The target was Gar1, an H/ACA RNA-protein complex component from Methanohalophilus.

Target sequence: MKRLGVVSHLIGGRKLIVKGSESMAFCNIKDLPRKGSAVLDKKVARIGKVSDIIGPTAQPYIVVKIFSDVPDSKIKSWIREKVYVK

Starting nanobody, numbered sequentially along the chain: QVQLVESGGALVQPGGSLRLSCAASGFTSDQYTTRWYRQAPGKEREWVAGIVSDDGDAKYEDSVKGRFTISRDDARNTVYLQMNSLKPEDTAVYYCAKSFDDDSDTRIEYWGQGTQVTVSS

Predicted structure:
């Protein structure tokens, strides 16, 4: 699995804003995640899906929509943690 | 109907080795993750290791790094946990869990019933 980046913060209660990894800066399309891609935590657990890619090409940010059955308390535990895509 | 069956748990002396298996049947996709957890008596279930369906991306809990290796055999639809240099602290029921992608907005997760590992002199 490929590193997506570090979770910066939570918006709207159930979306994570992930600061994209250095490999995504000024990217080839193949280095950007696809919308709908499953997102994994460091324990290889599925946490949500990529819903959007935002920000400047020098520093992409990835919006992750967390699965509806994930408890709110768990979502906060991912702040400042590394997350991944397949 | 999806089924996961763990096997390979046994009684073993400290320093010994075991290989656990997580055999899966009824899956229609090979794009999934497998994770191993363990639960000792009176403790919360804790994550041990995980692997994506690709062969290069394994992750380990710090206390088992260098002793445990997760691997897979795609022909048998089985994931293994090789446990070396076993310690009494590794005594637990070991569980595998598998999840895979679909269009759902919920996680789809399957769990086995567990296999007992006892490390005792």
């Amino acid at each position: 699995m490929k590193r997506l980046g570090v979770v910066s913060h939570l918006i709207g209660g159930r979306k994570l804003i992930v600061k994209g990894s250095e490999s995504m800066a000024f990217c080839n399309i193949k280095d950007l995640p696809r919308k709908g891609s499953a997102v994994l935590d460091k324990k290889v657990a599925r946490i949500g899906k990529v819903s959007d890619i935002i920000g400047p090409t020098a520093q992409p940010y990835i919006v992750v929509k967390i699965f509806s059955d994930v408890p709110d308390s768990k979502i906060k535990s991912w702040i400042r943690e590394k997350v991944y895509v397949k | 109907q999806v089924q996961l069956v763990e096997s390979g748990g046994a009684l073993v002396q400290p320093g010994g080795s075991l290989r656990l298996s997580c055999a899966a049947s009824g899956f229609t996709s090979d794009q999934y993750t497998t994770r191993w957890y363990r639960q000792a008596p009176g403790k919360e279930r804790e994550w041990v290791a995980g692997i994506v369906s690709d062969d290069g991306d394994a992750k380990y809990e710090d206390s088992v790094k260098g002793r445990f290796t997760i691997s897979r055999d795609d022909a048998r639809n089985t994931v293994y946990l090789q446990m070396n240099s076993l310690k009494p602290e590794d005594t637990a029921v070991y569980y595998c869990a598998k999840s895979f992608d679909d269009d759902s907005d919920t996680r789809i997760e399957y769990w086995g019933q567990g296999t007992q590992v006892t490390v005792s002199s």

All structures and binding changes described here were computed predictions, not laboratory measurements.

## Candidate 1

The edit p.Ile51Met left the modelled interaction essentially unchanged, and the starting design remained the incumbent. Both isoleucine and methionine at this CDR2 position only grazed target Val44, so there was probably little packing to gain or lose.

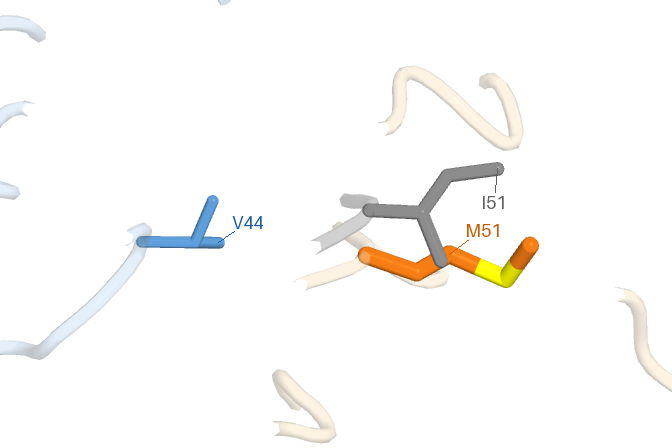
The p.Ile51Met edit beside target Val44, with the old side chain in gray, the new one in orange and the target residue in blue. Only one of the repeated predictions is pictured each time, with dashes for its possible hydrogen bonds; the text goes by what most predictions agree on, which may be fewer bonds.

## Candidate 2

With p.Asp57Ser + p.Phe100Tyr + p.Arg107Pro, the modelled interaction became much weaker. In the incumbent, Asp57 hydrogen-bonded to the backbone of target Met1, and the Phe100 backbone to target Arg46. Binder Arg107 lay against target Phe67 and Val70 and held Asp69 through a salt bridge and a backbone hydrogen bond. The candidate could not be placed reliably, leaving its contacts unknown.

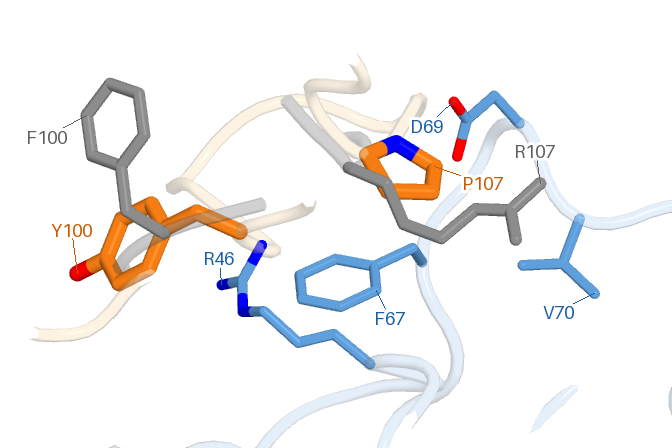
The p.Arg107Pro and p.Phe100Tyr edits laid onto the incumbent's pose, with target Arg46, Phe67, Asp69 and Val70.

## Candidate 3

On its own, p.Arg107Pro weakened the modelled interaction. No dependable pose emerged, but proline lacks the charge and long side chain that arginine offered target Asp69, Phe67 and Val70, and it restricts the backbone. Any of these differences could have mattered. The larger loss in candidate 2 suggested that its other edits added a cost in that combination.

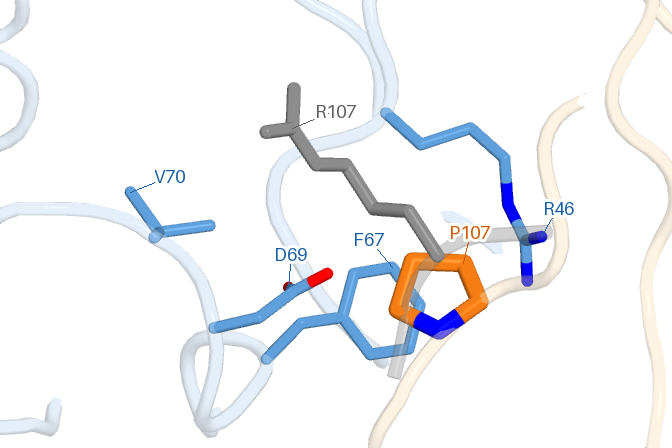
The p.Arg107Pro edit with target Arg46, Phe67, Asp69 and Val70.

## Candidate 4

The modelled interaction grew stronger with p.Asp57Ser + p.Phe100Gly + p.Asp101Pro, and this candidate became the incumbent. Binder Ser57 kept the hydrogen bond to the backbone of target Met1 and also packed against that residue. In CDR3, Gly100 hardly reached target Arg46, while Pro101 took over the backbone hydrogen bond to it, replacing the Asp101 salt bridge.

Elsewhere, binder Lys59 gained packing and a hydrogen bond with target Tyr84, and binder Asp102 settled against target Lys86. Backbone hydrogen bonds from Asp102 to target Lys49 and from Asp105 to the target Ser68 backbone were lost, as was Arg107's salt bridge. A glycine-proline pair may have reshaped the loop, but this comparison could not assign credit to one edit.

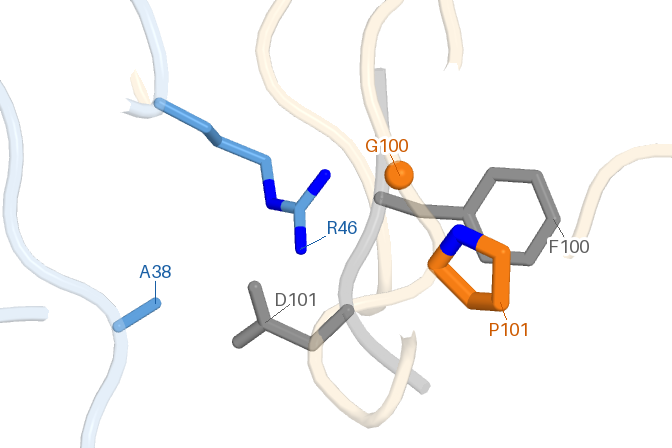
The p.Asp101Pro and p.Phe100Gly edits with target Ala38 and Arg46.

## Candidate 5

Combining p.Ser57Asp + p.Ser99Thr + p.Thr106Pro made the modelled interaction far weaker. Binder Ser57 had engaged target Met1, while Ser99 rested against target Arg46 and the Thr106 backbone hydrogen-bonded to it. Added bulk at 99 or a constrained backbone at 106 might have disturbed the fit around that arginine, though there was no trustworthy pose to confirm either.

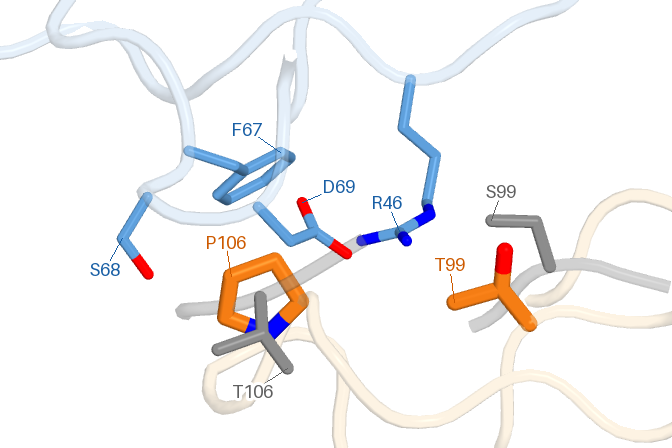
The p.Thr106Pro and p.Ser99Thr edits with target Arg46, Phe67, Ser68 and Asp69.

## Candidate 6

The CDR1 edit p.Thr33Val sharply weakened the modelled interaction. Binder Thr33 had packed against target Leu40 and Val44 and hydrogen-bonded to the Val44 backbone. Valine has nearly the same shape but no hydroxyl, so the missing hydrogen bond was the likely cause, although the new pose was uncertain.

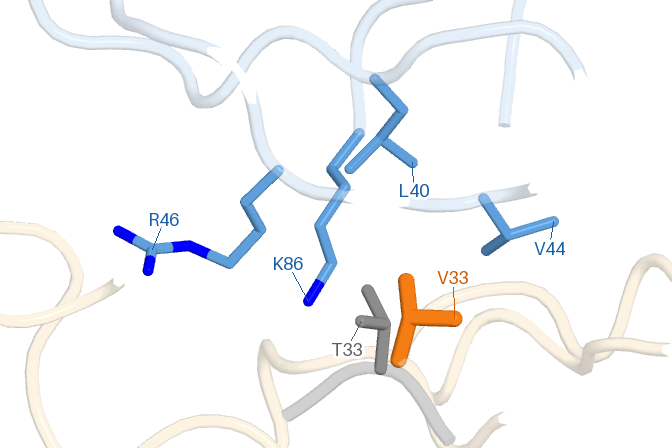
The p.Thr33Val edit laid onto the incumbent's pose, with target Leu40, Val44, Arg46 and Lys86.

## Candidate 7

Restoring phenylalanine through p.Gly100Phe gave a weaker modelled interaction. Binder Phe100 regained its backbone hydrogen bond to target Arg46, and earlier backbone bonds to target Lys49 and Ser68 returned. In exchange, binder Pro101 lost its bond to Arg46, and Asp102 lost its packing and salt bridge with target Lys86. Glycine therefore mattered in this background, probably through the loop shape it allowed.

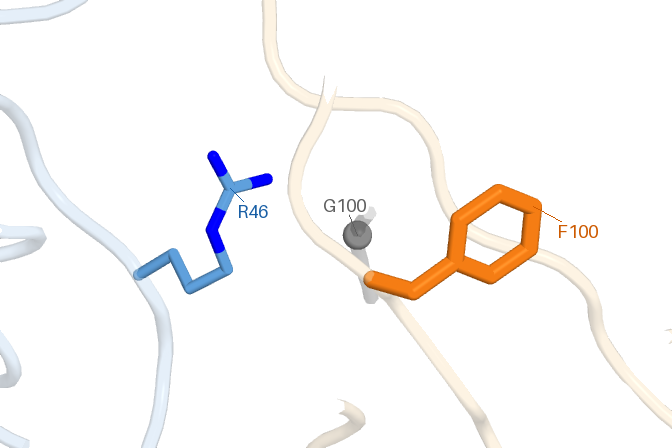
The p.Gly100Phe edit with target Arg46.

## Candidate 8

After p.Asp102Gly, the modelled interaction was weaker. Aspartate had packed against target Lys86 and paired with its charge, whereas glycine only brushed target Arg46 and Lys49. Hydrogen bonds from binder Ser104 and Thr106 to Arg46, and from Lys59 to target Tyr84, also disappeared. New backbone bonds from binder Gln31 to Lys86 and Asp105 to target Ser68 apparently did not compensate.

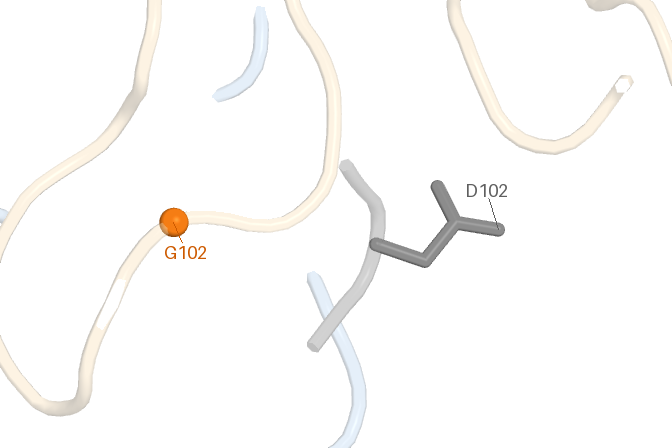
The p.Asp102Gly edit, with the old binder laid onto the new pose.

## Candidate 9

For p.Arg35Tyr + p.Asp55Met + p.Pro101Asn, the modelled interaction was much weaker. Binder Arg35 had lain against target Val44 and Ala45, Asp55 had hydrogen-bonded to the target Met1 backbone, and the Pro101 backbone to target Arg46. With every CDR altered and no reliable pose, the cause could not be singled out.

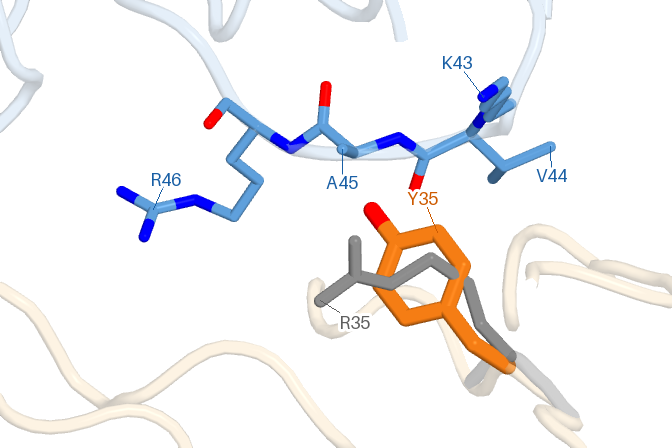
The p.Arg35Tyr edit laid onto the incumbent's pose, with target Lys43, Val44, Ala45 and Arg46.

## Candidate 10

The modelled interaction weakened greatly with p.Thr106Gly. Binder Thr106 had bonded to target Arg46 through its backbone, which glycine could in principle also do, so that contact did not explain the result. The candidate had no convincing pose; extra flexibility may have unsettled CDR3.

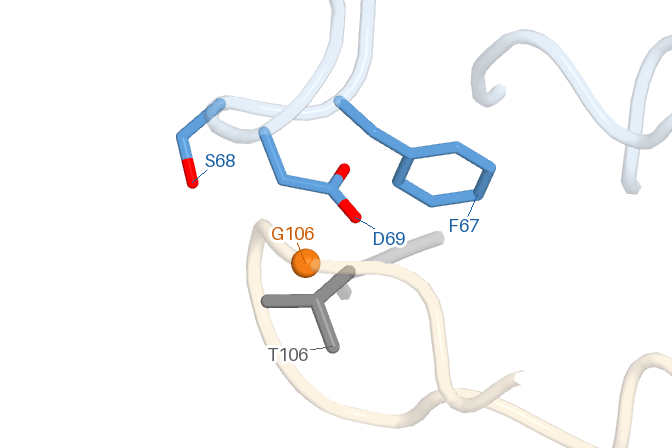
The p.Thr106Gly edit with target Phe67, Ser68 and Asp69.

## Candidate 11

Together, p.Lys59Trp + p.Asp102Glu + p.Thr106Asn left the modelled interaction far weaker. Binder Lys59 had fitted among target Met1, Lys42, Val44 and Tyr84, hydrogen-bonding to the last, and a rigid indole may have suited that space poorly. However, the other edits changed residues that engaged target Lys86 and Arg46, and the pose was too uncertain to separate the effects.

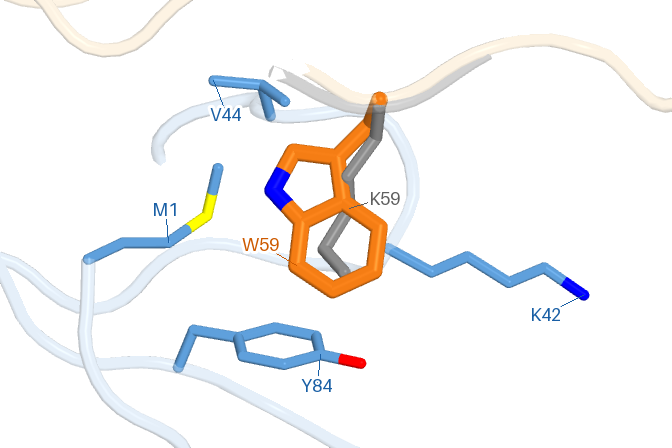
The p.Lys59Trp edit laid onto the incumbent's pose, with target Met1, Lys42, Val44 and Tyr84.

## Candidate 12

The set p.Thr33Val + p.Gly100Phe + p.Asp102Gly produced a much weaker modelled interaction. It removed the hydroxyl that bonded to target Val44, the glycine near target Arg46 and the charge paired with target Lys86. No new contacts could be trusted, but each edit had already been unfavorable alone.

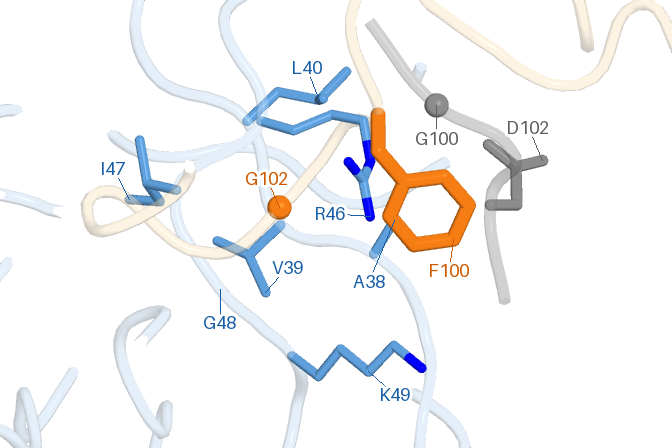
The p.Asp102Gly and p.Gly100Phe edits laid onto the incumbent's pose, with target residues including Ala38, Leu40, Arg46 and Lys49.

## Candidate 13

With p.Asp103Asn, the modelled interaction held about steady, and the edit was not kept. Both residues hydrogen-bonded to target Lys49 through their backbone, which probably explained why the side chain's charge mattered little.

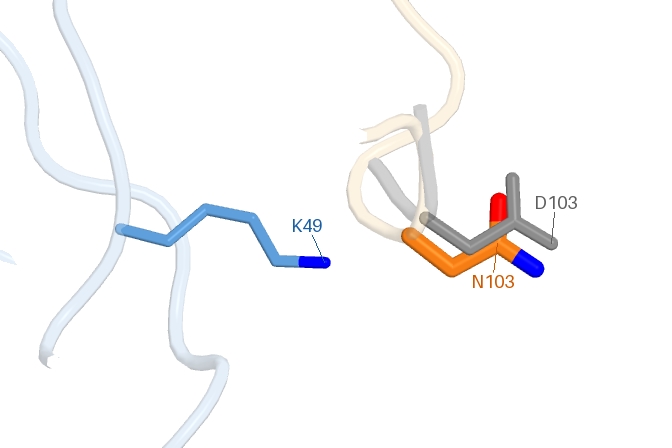
The p.Asp103Asn edit with target Lys49.

## Candidate 14

The CDR3 edit p.Ile108Arg strengthened the modelled interaction and was carried forward. Isoleucine had only skimmed target Arg46, and arginine made similarly marginal contact with Arg46 and Asp69. The gains lay elsewhere: binder Thr33 packed against Arg46, while Arg107 added a backbone hydrogen bond to Arg46 and packing against Asp69. The benefit thus seemed indirect, perhaps from a shift in the loop.

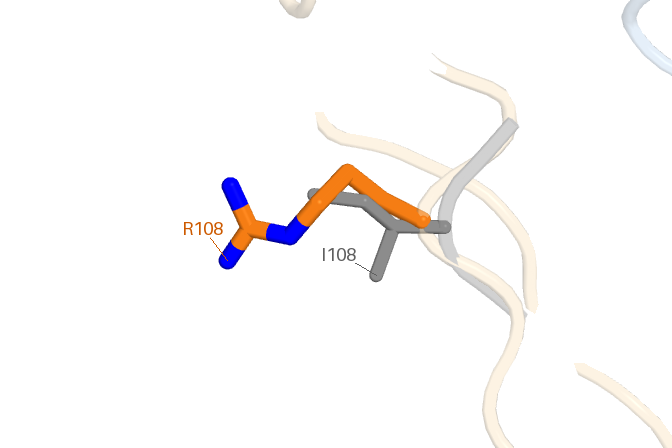
The p.Ile108Arg edit in the binder.

## Candidate 15

Introducing p.Asp102Trp made the modelled interaction stronger, giving a new incumbent. Tryptophan gave up the salt bridge to target Lys86 but packed across target Ala38, Arg46 and Lys86. Binder Asp54 and Asp55 formed their own salt bridges to Lys86, while packing of Thr33 against Arg46 and of Arg107 against target Phe67 was lost. A broad aromatic ring suits the long, cationic side chains of arginine and lysine, so the binder plausibly gained surface contact while CDR2 took over the charge pairing.

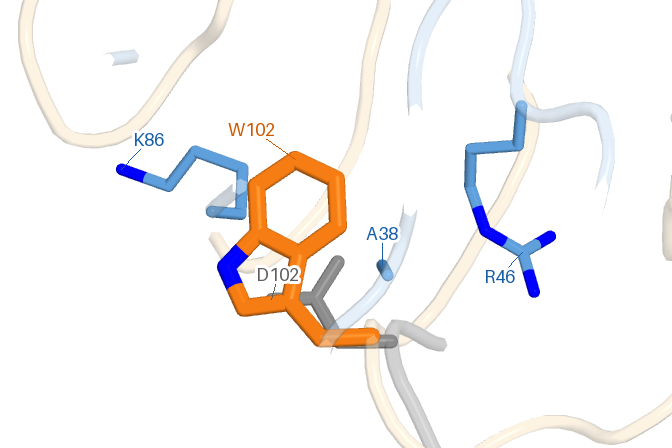
The p.Asp102Trp edit with target Ala38, Arg46 and Lys86.

## Candidate 16

With p.Trp102Arg, the modelled interaction became far weaker. The aromatic packing gave way to a positive charge close to target Lys86, which likely caused repulsion. Binder Val52 lost its packing against that lysine, Asp55 its salt bridge, and Ser99 its hydrogen bond to target Arg46. New packing of binder Tyr32 against target Ala38, Leu40 and Arg46 evidently fell short of replacing them.

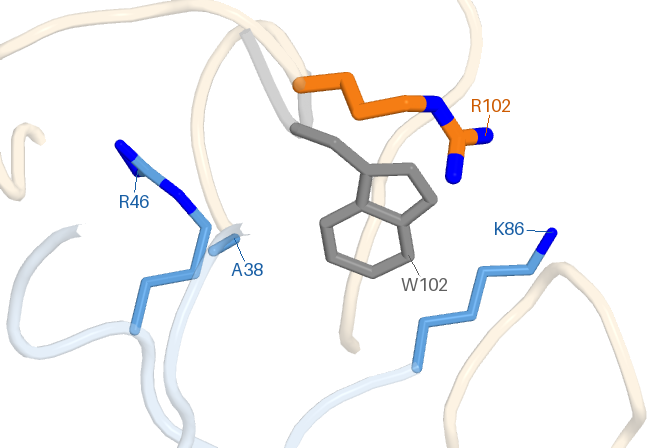
The p.Trp102Arg edit with target Ala38, Arg46 and Lys86.

## What the predictions favored

Candidate 15 was the best overall, carrying p.Asp57Ser + p.Phe100Gly + p.Asp101Pro + p.Asp102Trp + p.Ile108Arg. Its modelled interaction was far stronger than the starting design's, and its interface was predicted with confidence.

Final sequence: QVQLVESGGALVQPGGSLRLSCAASGFTSDQYTTRWYRQAPGKEREWVAGIVSDDGSAKYEDSVKGRFTISRDDARNTVYLQMNSLKPEDTAVYYCAKSGPWDSDTRREYWGQGTQVTVSS

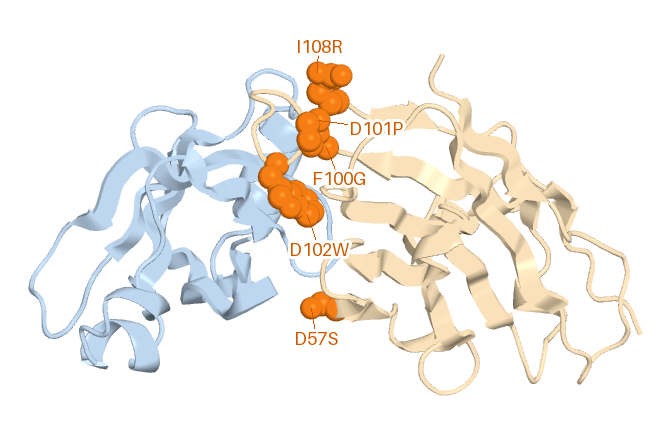
The whole final complex, with the target in pale blue, the binder in pale orange and side chains that differ from the start as orange spheres.

The predictions favored a CDR3 shaped around target Arg46, engaging it through Ser99 and the backbones of Pro101, Ser104, Thr106 and Arg107. Glycine was preferred to phenylalanine at binder position 100, threonine to glycine at 106, and arginine to isoleucine at 108. Arg107 suited target Asp69 and Val70. Position 102 did best with tryptophan against target Ala38, Arg46 and Lys86, and aspartate served better there than glycine.

Outside CDR3, the favored design offered a small hydroxyl-bearing side chain at 33 to the target Val44 backbone, and acidic residues at 54 and 55 to target Lys86. Binder Arg35 and Trp47 covered target Lys43 to Ala45, while Val52, Ser57 and Lys59 gathered around target Met1, with Lys59 also reaching Tyr84. Of these positions, only 33 was tested alone.

The predictions argued against removing that hydroxyl, restoring phenylalanine at 100 beside Pro101, placing glycine at 106 or proline at 107, and putting a positive charge at 102 next to target Lys86.